The target is ADP-ribosyl cyclase/cyclic ADP-ribose hydrolase from Vitis, possibly a single domain of it.

Target sequence: MASSSTLKASSSTSNCDGYNYHVFLSFRGEDTRQTFTGHLYANLVARGIHTFRDDEELEKGGDIASDLSRAIEESKIFIIIFSKHYADSKWCLNELVKIIDCMTEKKSVVLPVFYHVEPTDVRNQGGSFKDAFLEHAKDADQEKKKKIETWKNALKIAANLSGFHLQNQ

Starting nanobody, numbered sequentially along the chain: QVQLVEYGGGSVQAGGYLRLSCVASGSNIQILKAGWYRQAPGKERELVASILFSGRTKYADSVKGRFTISRDNAKNTVYLQMNSLKPEDTAVYYCAARILSRGIHDYWGQGTQVTVSS

Here is the predicted structure of the unmutated complex.
Amino acid sequence: MASSSTLKASSSTSNCDGYNYHVFLSFRGEDTRQTFTGHLYANLVARGIHTFRDDEELEKGGDIASDLSRAIEESKIFIIIFSKHYADSKWCLNELVKIIDCMTEKKSVVLPVFYHVEPTDVRNQGGSFKDAFLEHAKDADQEKKKKIETWKNALKIAANLSGFHLQNQ
Amino acid sequence: QVQLVEYGGGSVQAGGYLRLSCVASGSNIQILKAGWYRQAPGKERELVASILFSGRTKYADSVKGRFTISRDNAKNTVYLQMNSLKPEDTAVYYCAARILSRGIHDYWGQGTQVTVSS
């Protein structure tokens, strides 16, 4: 803001770090917005950590899609919260593909969290992930089939990274 | 155990075309990012084209519109279609890839010669 040009503009070299966010949260809102992800977000923000929470309700505009791509490119750490209905969402799956590109291009850190889902079900599309892909495959043409394979490979890559498995234990 | 091998180099007259292939060998591997580099005698190695997991590509300005990088994940193969070749495209062409196997590592091929005569 130009009004910030009074005092904060005088600290020009110390005000820019080249990142809009430290942490990017990828999650299925239906599963975790009000529970795990909501609490994680609140805790990160309370500690002064710039955190982007990808809110599916904001996906309704082209400007929002552009903001999402910029947020992904400018984040240091990606936390991917895999949950029962994560793979139901084409938005989440497309986002995951973009995160993997960023990881490989910019060496960003990706931390999968397996929230009441087995890592093997994510890796191999078992359990609720199998059901999601059966639905995606209905009446799929060749272009969609290729997209589905990319999504499956993205899940396999993410599930092979070091992460956290959260269960009732 | 992962190896990259280039195919398709050779000699061609200016205005011609060549298609290079880079085949990644190994079980349970996945190419995360791949690229083609070239090095002419007495010059530094330069990036020609790259392709990400999503299929997003980048090209050197000197080859835009003439070269096309592509990938076939089922065959673990990356291609470089080189059209409208010029003598200045003469170089050893190297494939490089970032590959997930038992971890994420970078690999280079041994290179293949491309010679374009005027």

All structures and outcomes here come from computation, not laboratory measurement.

## Candidate 1: F53Y

What happens when the starting nanobody, the first baseline, receives F53Y in CDR2?

Result: The modelled interface deteriorates sharply. Binder Phe53 packs against target Val97, Ile100, Thr150, Asn153, Ala154 and Ile157, and its backbone hydrogen-bonds to target Asp101. With tyrosine, no reliable pose emerges. This largely nonpolar pocket probably cannot accommodate the added hydroxyl.

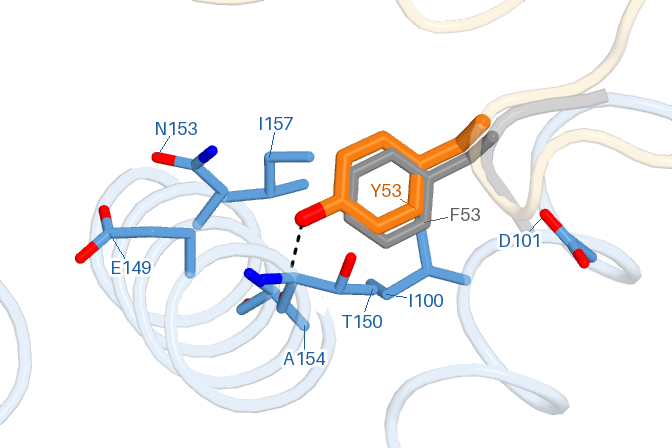
F53Y near target Ile100, Asn153 and Ile157, with the old side chain gray, the new one orange and target residues blue. Throughout, dashed lines are the polar contacts of just the one model drawn; a bond that most other predictions lack is treated as absent in the text.

## Candidate 2: Q30M

How does Q30M in CDR1 compare with the baseline?

Result: It performs about equally in silico. Binder Gln30 rests against target Asn153 and Ile157. Methionine, similarly long but nonpolar, keeps those contacts and also reaches target Lys156, with no evident benefit. The baseline stands.

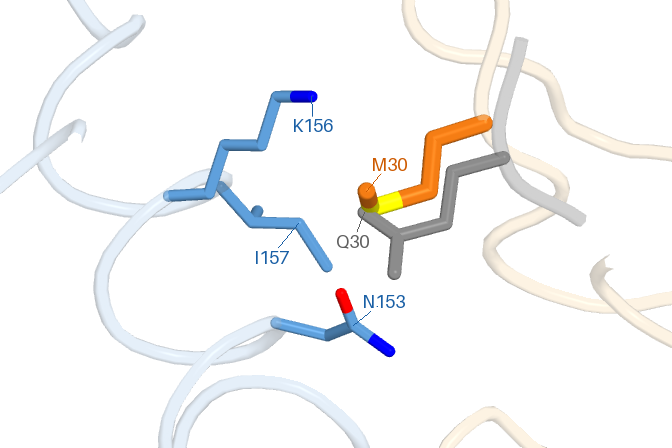
Q30M beside target Asn153, Lys156 and Ile157.

## Candidate 3: L32I and S54G

What comes of pairing L32I in CDR1 with S54G in CDR2?

Result: The pair is expected to hurt badly. In the baseline, binder Leu32 packs against target Thr104 and Ile157, while binder Ser54 hydrogen-bonds to target Asp101 through both backbone and side chain. The candidate has no dependable pose. Isoleucine branches closer to the backbone and glycine lacks the hydroxyl, so either could be responsible.

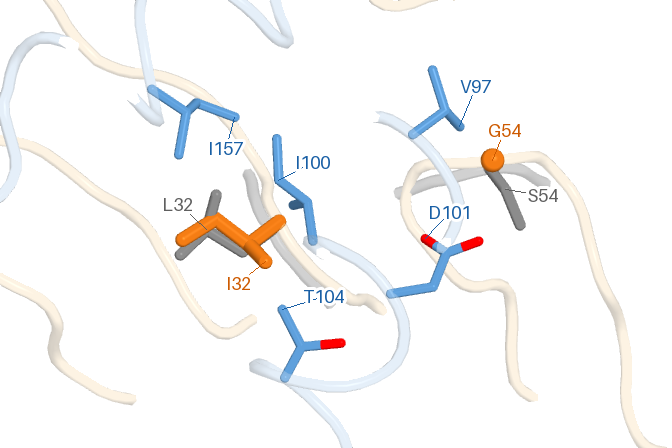
L32I and S54G with target Asp101, Thr104 and Ile157.

## Candidate 4: S54K and L100P

What is the effect of S54K in CDR2 together with L100P in CDR3?

Result: This candidate underperforms by a wide margin in silico. Binder Ser54 normally bonds to target Asp101 and binder Leu100 leans on target Ile157, but the mutant cannot be placed with confidence. Lysine may be too long despite a charge that complements aspartate, or proline may distort CDR3. Their effects cannot be separated.

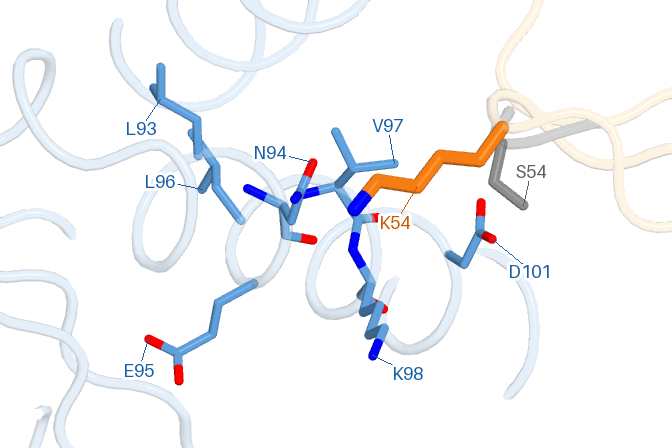
S54K, laid onto the earlier design's pose, near target Val97, Lys98 and Asp101.

## Candidate 5: H105N

Does H105N in CDR3 change anything?

Result: The modelled interface is essentially unchanged. Neither histidine nor asparagine at binder position 105 makes lasting contact with the target, which probably explains the indifference. The mutation is not kept.

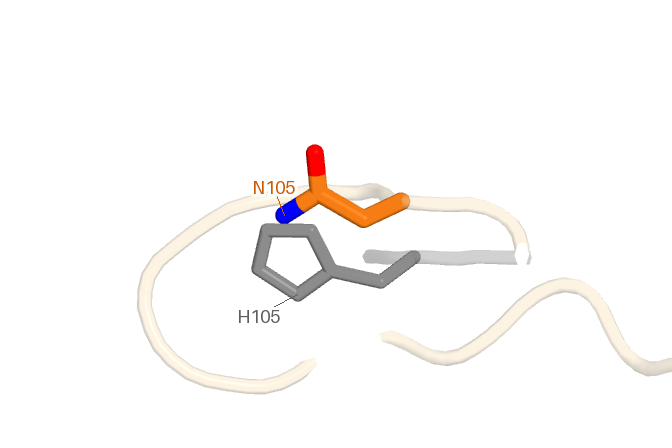
H105N, with no target residue close enough to be drawn.

## Candidate 6: K33N

How does the nanobody respond to K33N in CDR1?

Result: Predicted affinity stays about level. Binder Lys33 only grazes target Thr104, whereas asparagine packs against that residue and hydrogen-bonds to its backbone. Binder Ile104 also gains contact with target Met103. The added contacts bring no net advantage, so lysine stays.

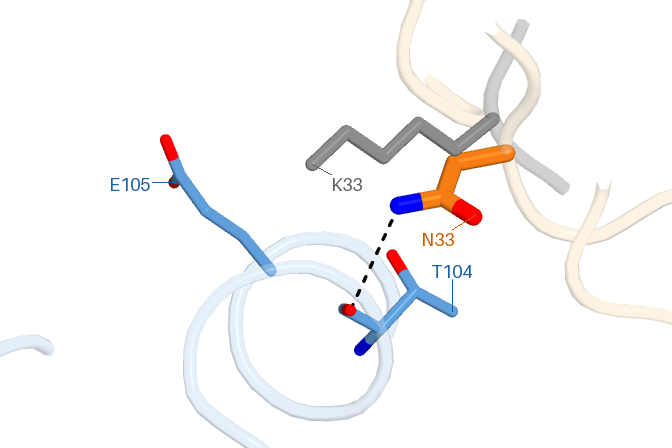
K33N beside target Thr104 and Glu105.

## Candidate 7: L32N

What does L32N in CDR1 do?

Result: It is expected to reduce affinity greatly. The packing of binder Leu32 on target Thr104 and Ile157 gives way to an uncertain pose. Asparagine is close to leucine in size but polar, which suggests that this spot needs a hydrophobic side chain.

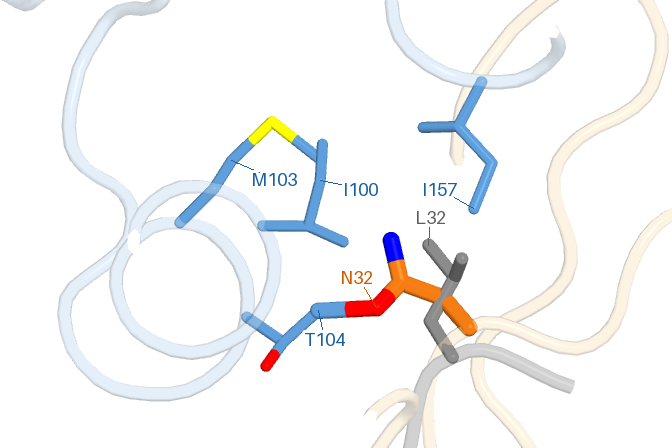
L32N among target Ile100, Met103, Thr104 and Ile157.

## Candidate 8: L52F

How does L52F in CDR2 fare?

Result: It is expected neither to help nor to hurt. Binder Leu52 lies against target Asp101, while phenylalanine lies against target Glu105 instead. One contact seems simply to replace the other, and the baseline is retained.

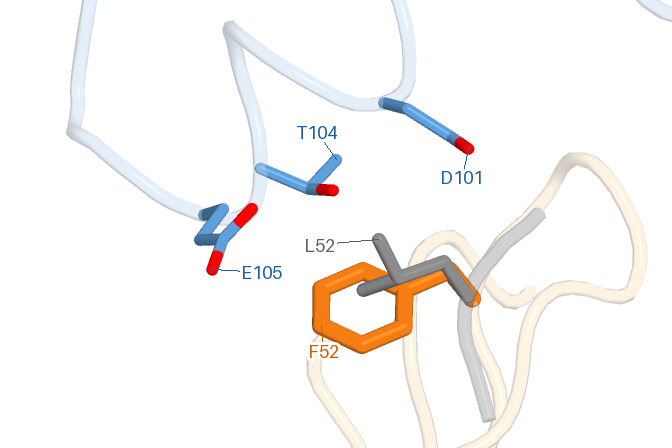
L52F near target Asp101, Thr104 and Glu105.

## Candidate 9: L52F and I104L

What if L52F is combined with I104L in CDR3?

Result: The modelled interface again holds steady. Binder Phe52 makes the same switch from target Asp101 to Glu105. Binder Ile104 only brushes target Leu161, and leucine in its place has no persistent contact. Since L52F alone is neutral, that marginal touch appears dispensable. Neither mutation is adopted.

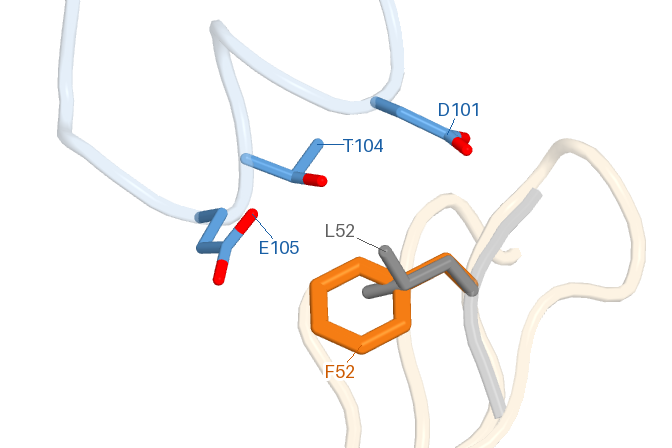
L52F in the double mutant, near target Asp101, Thr104 and Glu105.

## Candidate 10: L32F

What follows from L32F in CDR1?

Result: The candidate underperforms the baseline in silico. Where binder Leu32 fits against target Thr104 and Ile157, phenylalanine yields no trustworthy pose. Hydrophobicity alone is apparently insufficient, and the ring may be too bulky for the space.

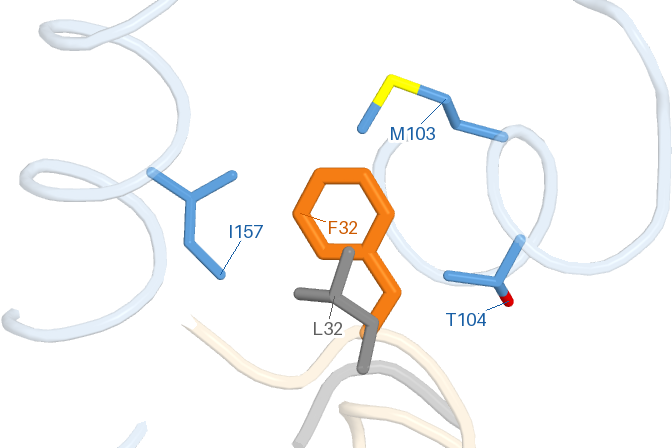
L32F beside target Met103, Thr104 and Ile157.

## Candidate 11: Q30S

Where does Q30S in CDR1 leave the design?

Result: The modelled interface improves greatly. Serine gives up the packing of binder Gln30 on target Asn153 but still touches target Ile157. Elsewhere, binder Lys33 now packs on target Thr104, and binder Leu100 on target Leu161. A short side chain may let the loops settle closer, which would also explain why the long methionine offers nothing. This becomes the baseline.

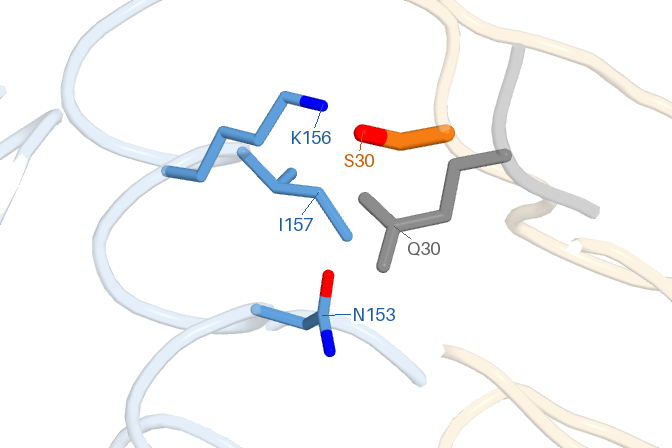
Q30S beside target Asn153, Lys156 and Ile157.

## Candidate 12: L52Y

What does L52Y in CDR2 do to the new baseline?

Result: The mutation is expected to hurt. Binder Leu52 now packs on both target Asp101 and Glu105, as does tyrosine, but binder Lys33 loses its packing on target Thr104. Phenylalanine is tolerated in the earlier baseline, so the hydroxyl or a changed fit after Q30S may be the cause, rather than the ring itself.

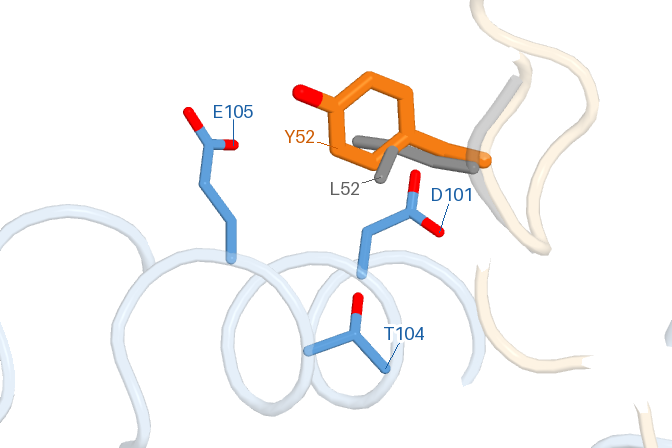
L52Y near target Asp101, Thr104 and Glu105.

## Candidate 13: N28V

How does N28V in CDR1 affect the design?

Result: It is expected to enhance affinity. Binder Asn28 skims target Lys156 and Asn160, while valine has no stable contact. Neighbouring binder Ile29 gains packing on target Asn160, although binder Ser54 loses its backbone bond to target Asp101 and binder Leu100 leaves target Leu161. These mixed changes do not clearly explain the gain, which may come from loop shape. N28V is carried forward.

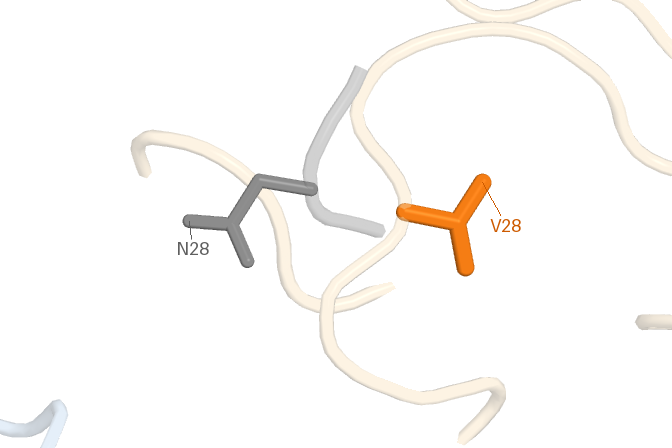
N28V, with the old binder laid onto the new pose and no target residue close enough to be drawn.

## Candidate 14: F53M and R98I

What happens with F53M in CDR2 alongside R98I in CDR3?

Result: The pair outperforms the baseline in silico. Binder Met53 keeps phenylalanine's packing on target Val97, Ile100, Asn153, Ala154 and Ile157, dropping Thr150. Binder Ile98 only just reaches target Thr104, forfeiting arginine's hydrogen bond to that residue's backbone.

Meanwhile, binder Ser30 gains a hydrogen bond to target Asn153, binder Lys33 forms a salt bridge with target Glu105, and binder Ser54 recovers its backbone bond to target Asp101. Flexible methionine may suit the nonpolar pocket, and removing arginine may ease the repulsion from target Lys107 suggested by the starting model. Neither mutation can be credited alone, and both join the baseline.

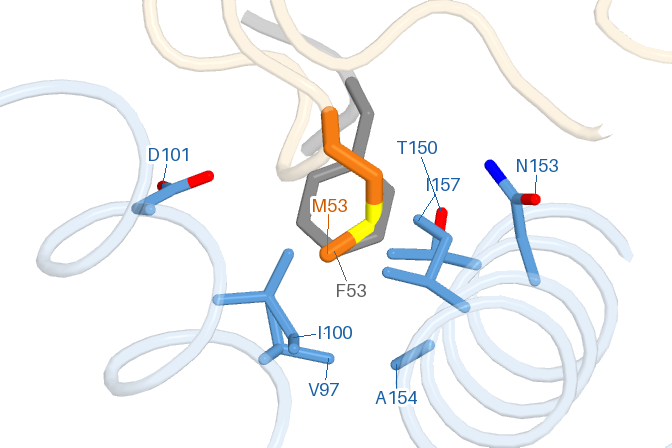
F53M among target Val97, Ile100, Asn153, Ala154 and Ile157.

## Candidate 15: L52I

What is the outcome of L52I in CDR2?

Result: The modelled interface deteriorates. Leucine and isoleucine at binder position 52 both pack on target Asp101 and Glu105, so the contacts do not account for the decline. Branching next to the backbone may fit less comfortably here. Leucine stays.

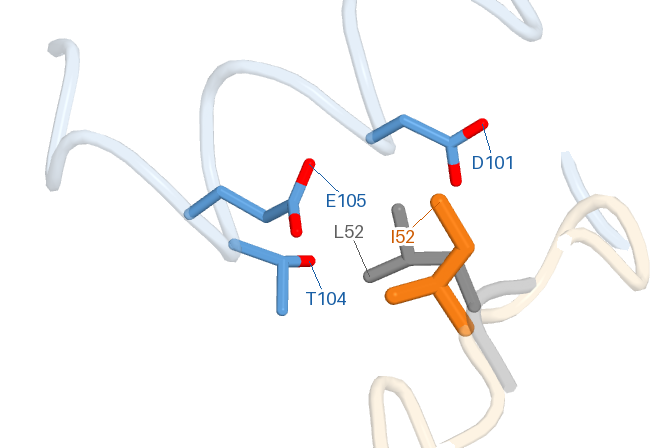
L52I near target Asp101, Thr104 and Glu105.

## Candidate 16: L32P and I98S

How do L32P in CDR1 and I98S in CDR3 perform together?

Result: They are expected to reduce affinity substantially. Binder Pro32 still packs on target Thr104 and Ile157, but binder Ser98 loses isoleucine's light touch on Thr104. Binder Leu100 gains contact with target Asn160, while binder Ile29 loses a backbone hydrogen bond to target Lys156 and binder Lys33 loses its salt bridge with target Glu105. Proline may reshape CDR1, though I98S could also contribute. Both are discarded.

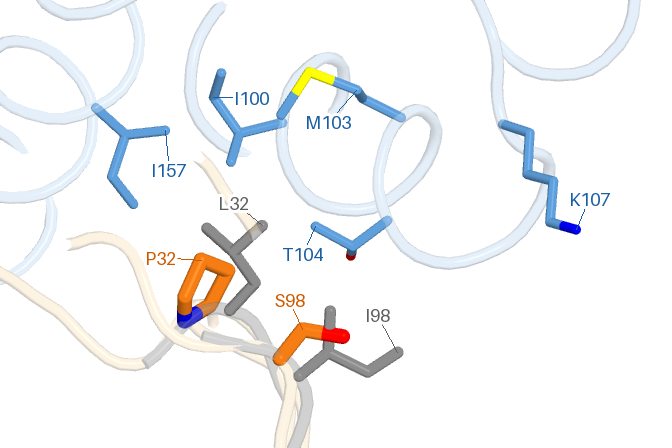
L32P and I98S with target Met103, Thr104, Lys107 and Ile157.

## The overall best

Candidate 14, carrying N28V, Q30S, F53M and R98I, is the best design. It far outperforms the starting nanobody in silico, and its interface is predicted with confidence.

Its sequence: QVQLVEYGGGSVQAGGYLRLSCVASGSVISILKAGWYRQAPGKERELVASILMSGRTKYADSVKGRFTISRDNAKNTVYLQMNSLKPEDTAVYYCAAIILSRGIHDYWGQGTQVTVSS

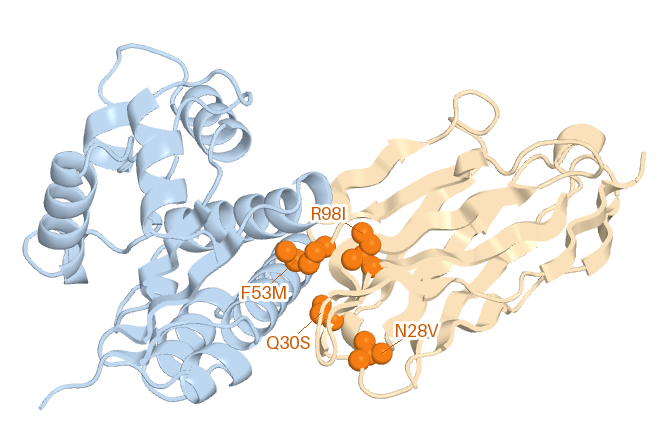
The whole final complex, with the target pale blue, the binder pale orange and side chains that differ from the start as orange spheres.

## What the target wants

The predictions favor nonpolar packing on a mostly helical surface, bordered by polar bonds. Binder position 53 fills the pocket around target Val97, Ile100, Ala154 and Ile157, accepting methionine or phenylalanine. Leucine is favored at binder position 32, against target Thr104 and Ile157, and at position 52, against target Asp101 and Glu105. Binder Leu100 adds packing on target Ile157, and binder Ile29 engages target Lys156 and Asn160.

At the border, the models favor a small serine at binder position 30 near target Asn153, and retain Ser54 for hydrogen bonding to target Asp101. Binder Lys33 and Lys58 offer positive charge to target Glu105, though asparagine at 33 is tolerated in the starting design. Binder Val28 seems to help indirectly, while Ile98 is supported only in combination with Met53.

The predictions argue against tyrosine at binder position 53, asparagine or phenylalanine at 32, and tyrosine or isoleucine at 52. Replacing Ser54 or putting proline at 32 or 100 also looks risky, although those mutations appear only in pairs. Extra contacts alone do not guarantee a better modelled interface.